# Side-chain changes in a minibinder for ribosomal protein L22e

The starting design was a helical minibinder of 91 residues, modelled against L22e, a protein of the large subunit of eukaryotic ribosomes.

Target: MEKTEENLRTYTVNFASQVKDGLITPEDVISYLQSKMKVKNCLKIAAREISFKDNASAIDIVSKEGNIKKRNMKLYLKRYLRTKSLSNFIKVSGDNKDGFSFVYINAVDDAEE

Starting design: SEEEEEEEEERERRRLLRRLLKMMLKRLRRRRIRLSQLIRHLMIIRRMAPRDIRRYLRRAIRLARRARRRGSEEDEEEVMELMEEIIELLQ

The binder's first helix lay against target residues Asp21, Gly22, Leu23, Phe89 and Tyr104. Its second helix rested on target loop residues Asn88, Phe89 and Asn106. Structures and effects on binding were all computed, so they are plausible estimates rather than measurements. Each candidate carried one change to the working design, the best binder predicted up to then.

## The first helix and adjoining loop

Versus the starting design, p.Met23Thr was predicted to bind far worse. The first-helix methionine had lain against target Asp21 and Tyr104, and the candidate had no reliable pose. Threonine is probably too short to bridge those residues, and its branched shape suits helices poorly.

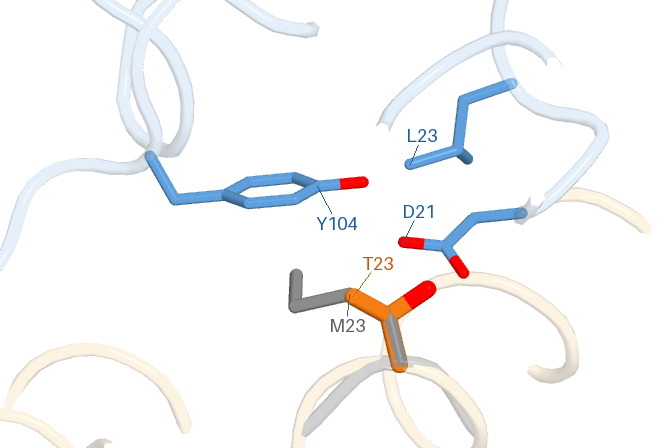
The p.Met23Thr change overlaid on the earlier pose near target Asp21, Leu23 and Tyr104, with the old side chain gray, the new orange and target residues blue. Dashes in these pictures mark polar contacts in a single prediction; a bond that most other predictions lack is treated as absent in the text.

Binding was evaluated for p.Leu16Glu, which was predicted to hurt it greatly. The leucine had only grazed target Leu23, Lys84, Ser85 and Leu86, yet without it the binder could not be placed confidently. A charge may be costly beside the target's two leucines.

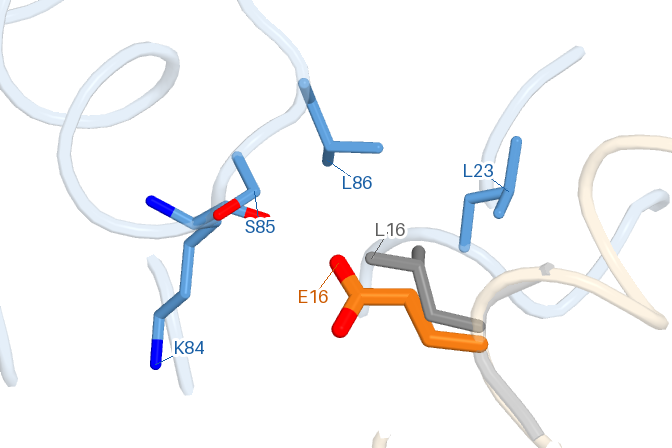
The p.Leu16Glu change overlaid on the earlier pose near target Leu23, Lys84, Ser85 and Leu86.

Next came p.Arg27Lys: a far worse predicted binder, with an uncertain pose. Arginine had rested on target Tyr104. Lysine keeps the charge but lacks the flat guanidinium group, which may be what suits that aromatic ring.

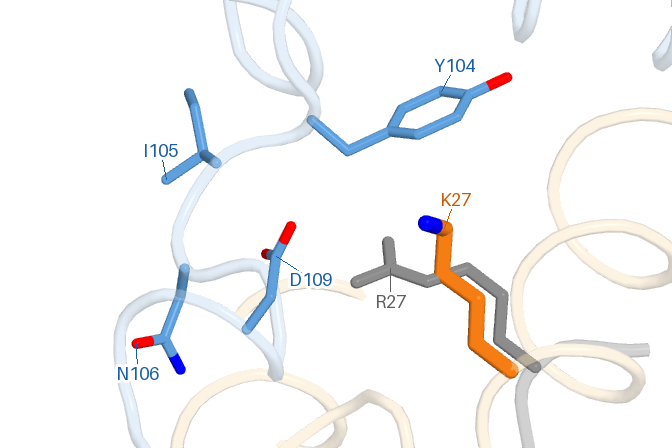
The p.Arg27Lys change near target Tyr104, Ile105, Asn106 and Asp109.

Against the working design, p.Arg34Lys was predicted to bind about equally well. This loop arginine had no consistent partner, and lysine only brushed target Val108, so little seemed at stake. Arginine stayed.

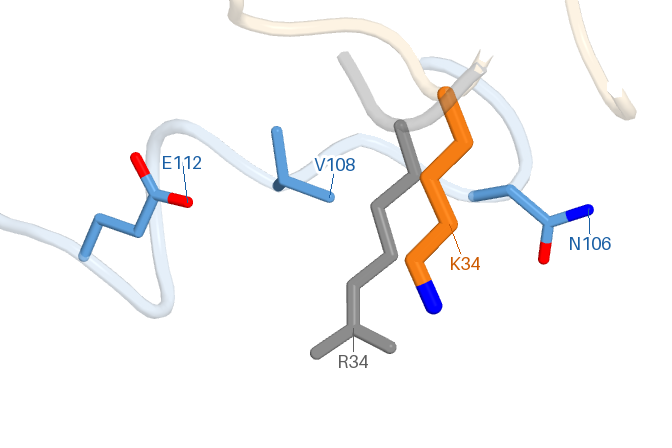
The p.Arg34Lys change near target Asn106, Val108 and Glu112.

When p.Lys26Leu was evaluated, predicted binding fell sharply. The first-helix lysine had formed a salt bridge with target Asp21. Leucine cannot pair with an acid, which may explain why no dependable pose emerged.

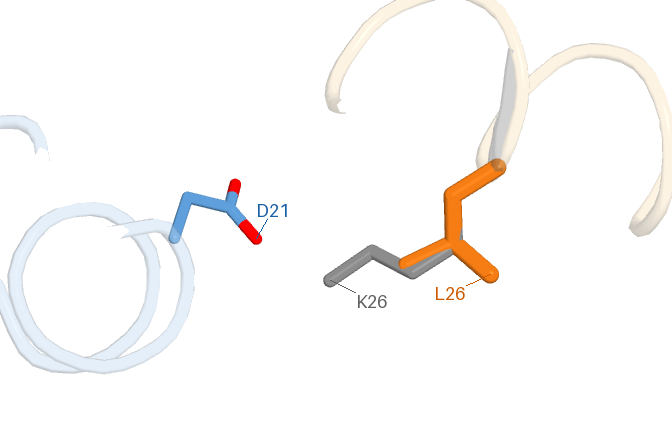
The p.Lys26Leu change overlaid on the earlier pose near target Asp21.

## The second helix and the target's loops

The change p.Ile45Lys gave a far worse predicted binder. Isoleucine had nestled against target Phe89, whereas the lysine candidate's position was uncertain. A charged group presumably fitted this hydrophobic contact badly.

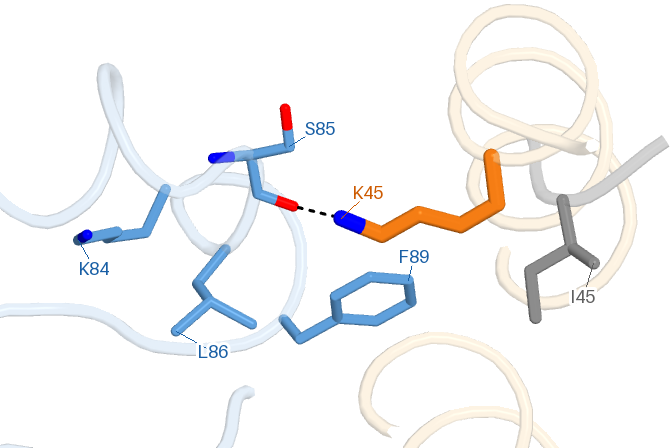
The p.Ile45Lys change near target Lys84, Ser85, Leu86 and Phe89.

Versus the working design, p.Gln37Thr was predicted to bind far better. Both residues sat against target Asn106 from the second helix, so the contacts alone did not explain the gain. Threonine's compact polar side chain may fit there with less flexibility to lose. This candidate became the working design.

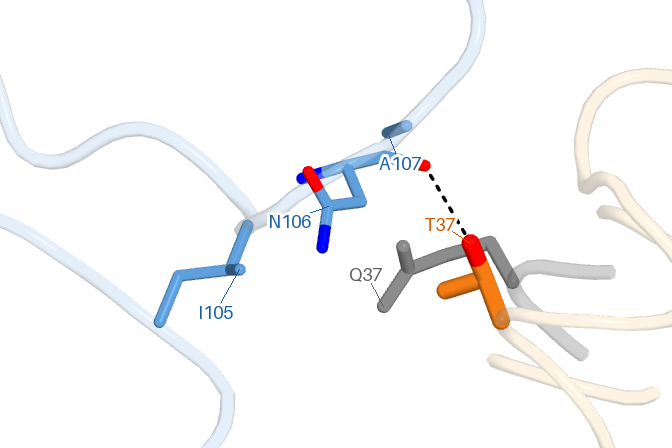
The p.Gln37Thr change near target Ile105, Asn106 and Ala107.

## Both helices along the target surface

Binding was evaluated for p.Leu16Gln, which was predicted to weaken it greatly. Glutamine replaced leucine's light contacts with a hydrogen bond to the backbone of target Lys84. Binder Arg19 gained packing against target Gly22 and Leu23, and binder Arg27 a hydrogen bond to target Asn106, but binder Met23 lost target Asp21. Together with the glutamate result, this suggested that the site prefers a nonpolar side chain.

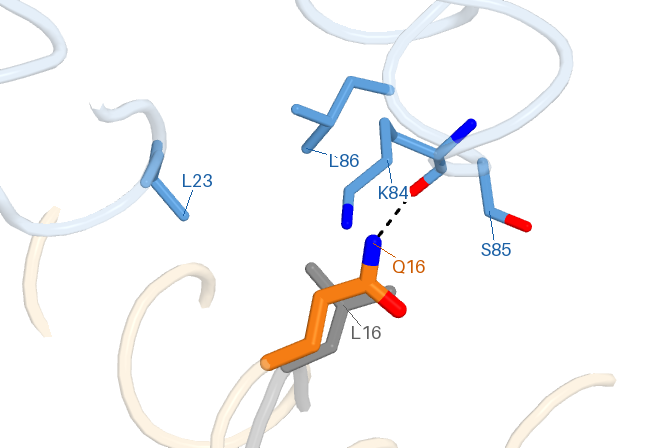
The p.Leu16Gln change near target Leu23, Lys84, Ser85 and Leu86.

Then came p.Arg40Glu: a far worse predicted binder, with no trustworthy pose. The second-helix arginine had only skimmed target Asn106, too little to explain the loss. Reversing the charge may have been unfavorable near the target's acidic tail.

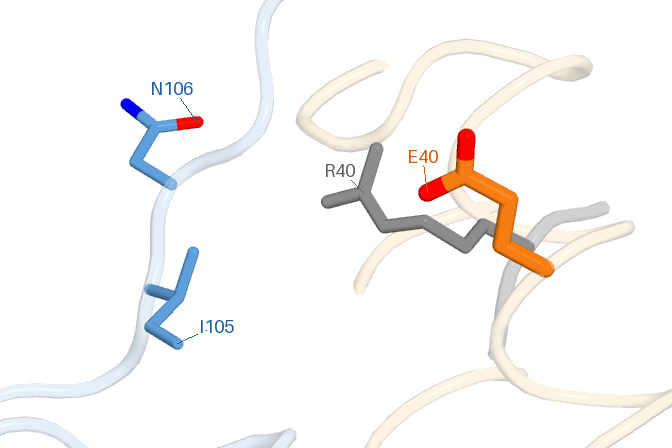
The p.Arg40Glu change near target Ile105 and Asn106.

Compared with the working design, p.Lys26Arg was predicted to bind better and was carried forward. The salt bridge with target Asp21 persisted. Arginine's longer reach and broader charged group may have improved its geometry.

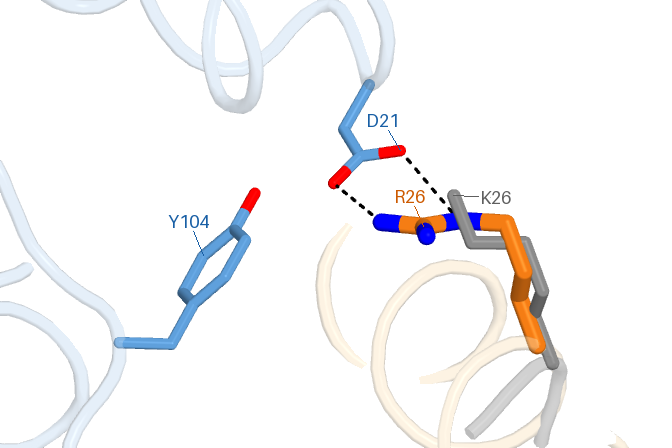
The p.Lys26Arg change near target Asp21 and Tyr104.

## The connecting loop and surrounding positions

Evaluation of p.Arg32Gln predicted that it helped binding, and it joined the working design. At this loop position, a backbone hydrogen bond to target Asn106 gave way to faint contact with Asn106 and Ala107. Those contacts did not account for the improvement.

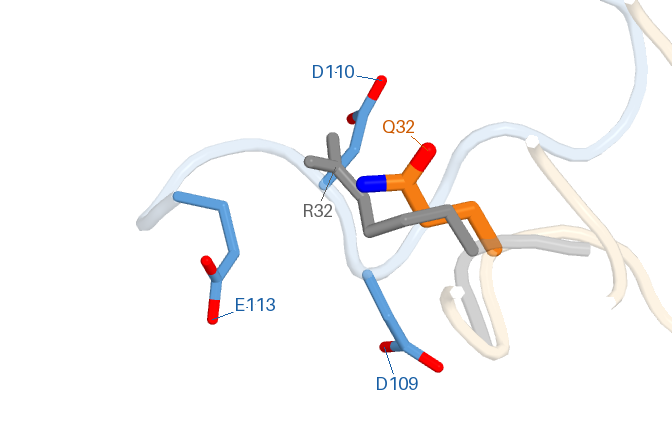
The p.Arg32Gln change near target Asp109, Asp110 and Glu113.

For p.Glu84Arg, the prediction was essentially no change in binding. Neither side chain on the binder's fourth helix engaged the target consistently, which probably explains why the charge reversal was tolerated. Glutamate stayed.

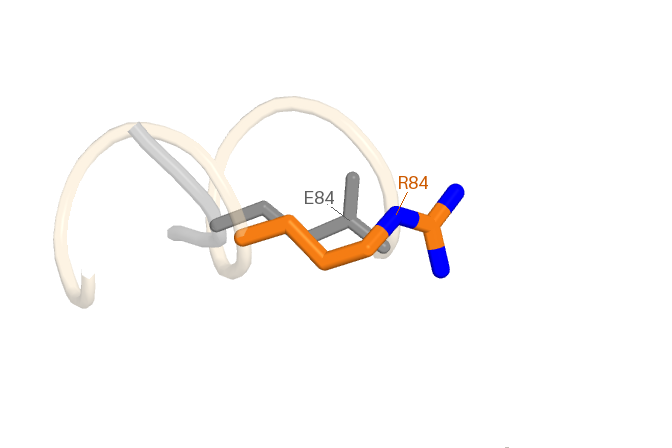
The p.Glu84Arg change, with no target residue close enough to draw.

## The helix faces and loop edge

Versus the working design, p.Arg26Met was predicted to bind worse. Methionine gave up the salt bridge with target Asp21 and found no lasting contact instead. As with leucine, the missing positive charge was the likely cause.

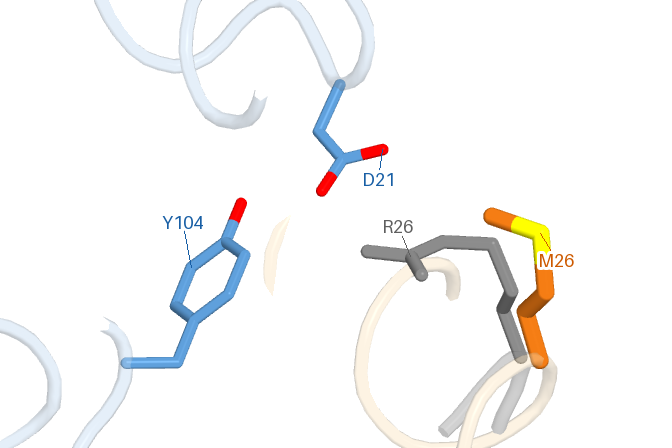
The p.Arg26Met change near target Asp21 and Tyr104.

Binding was evaluated for p.Ser36Ala, which was predicted neither to help nor to hurt appreciably. Neither residue held a contact with the target from this second-helix position, and serine was retained.

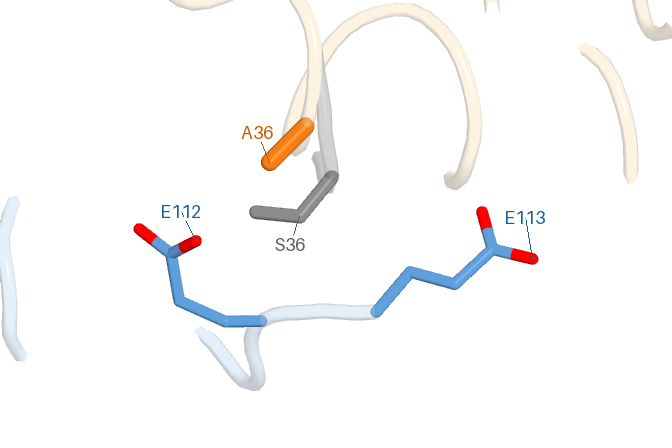
The p.Ser36Ala change near target Glu112 and Glu113.

The change p.Ile33Leu left predicted binding about the same. The loop isoleucine had brushed target Asn106, and the similarly sized leucine brushed both Ile105 and Asn106. Such glancing contact apparently accepted either shape, and isoleucine stayed.

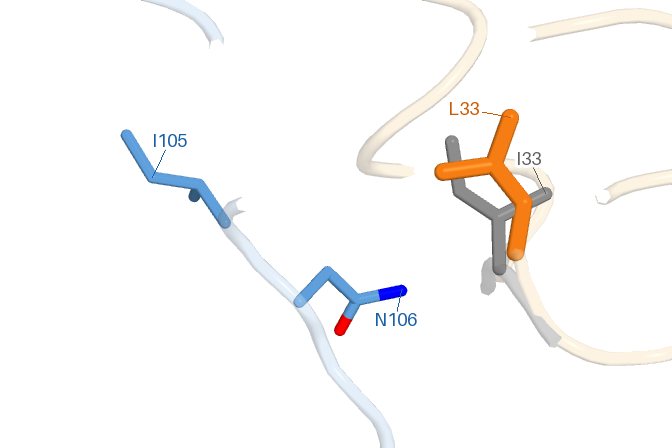
The p.Ile33Leu change near target Ile105 and Asn106.

Against the working design, p.Arg19Ile was predicted to bind worse and was set aside. The first-helix arginine had lain against target Gly22 and hydrogen-bonded to its backbone. Isoleucine leaned on target Leu23 instead, while binder Met23 lost contact with target Asp21. The new hydrophobic contact apparently could not repay these losses.

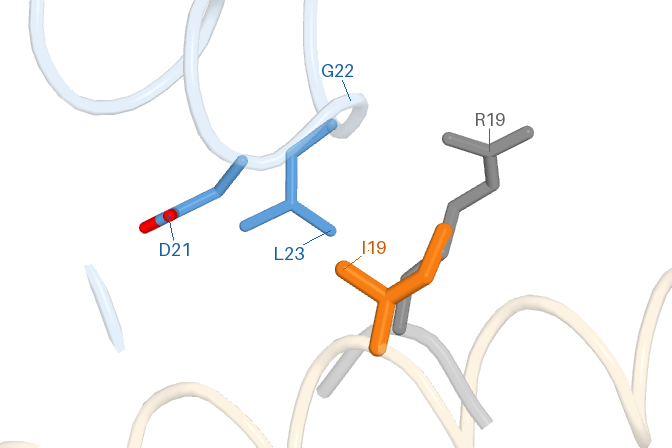
The p.Arg19Ile change near target Asp21, Gly22 and Leu23.

## The whole interface

The best design combined p.Gln37Thr, p.Lys26Arg and p.Arg32Gln. It was predicted to bind far better than the start, with a confidently modelled interface.

Final design: SEEEEEEEEERERRRLLRRLLKMMLRRLRRRQIRLSTLIRHLMIIRRMAPRDIRRYLRRAIRLARRARRRGSEEDEEEVMELMEEIIELLQ

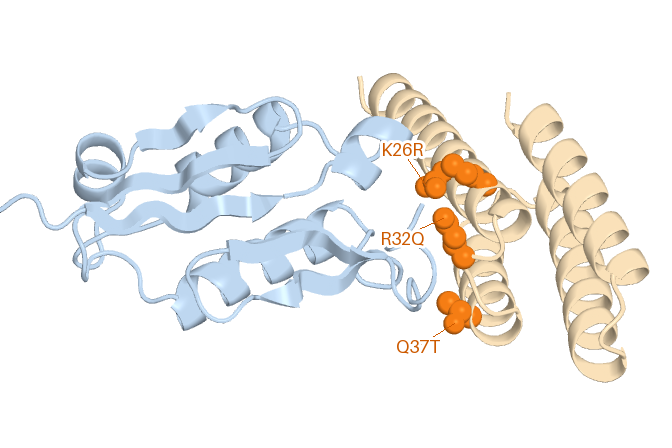
The final complex, with the target pale blue, the binder pale orange and side chains differing from the start as orange spheres.

Along the binder's first helix, the predictions favored a positive charge at position 26, preferably arginine, opposite target Asp21. They also favored Arg19 at the backbone of target Gly22, a nonpolar Leu16 near target Leu23 and Leu86, and the long Met23 against target Asp21 and Tyr104. Binder Arg27 rested on that tyrosine and, in the final model, hydrogen-bonded to the backbone of target Ile105 and Asn106.

Target Phe89 was covered by binder Leu20, His41, Ile44 and Ile45, though only the last was varied. Near target Asn106, the predictions favored a compact, polar Thr37, which ended up hydrogen-bonded to it, along with Gln32 and Arg40.

The predictions argued against polar side chains at binder position 16, uncharged ones at 26, a charge at 45 and an acid at 40. They likewise disfavored the shorter replacements tried at 19, 23 and 27, even when the charge was preserved.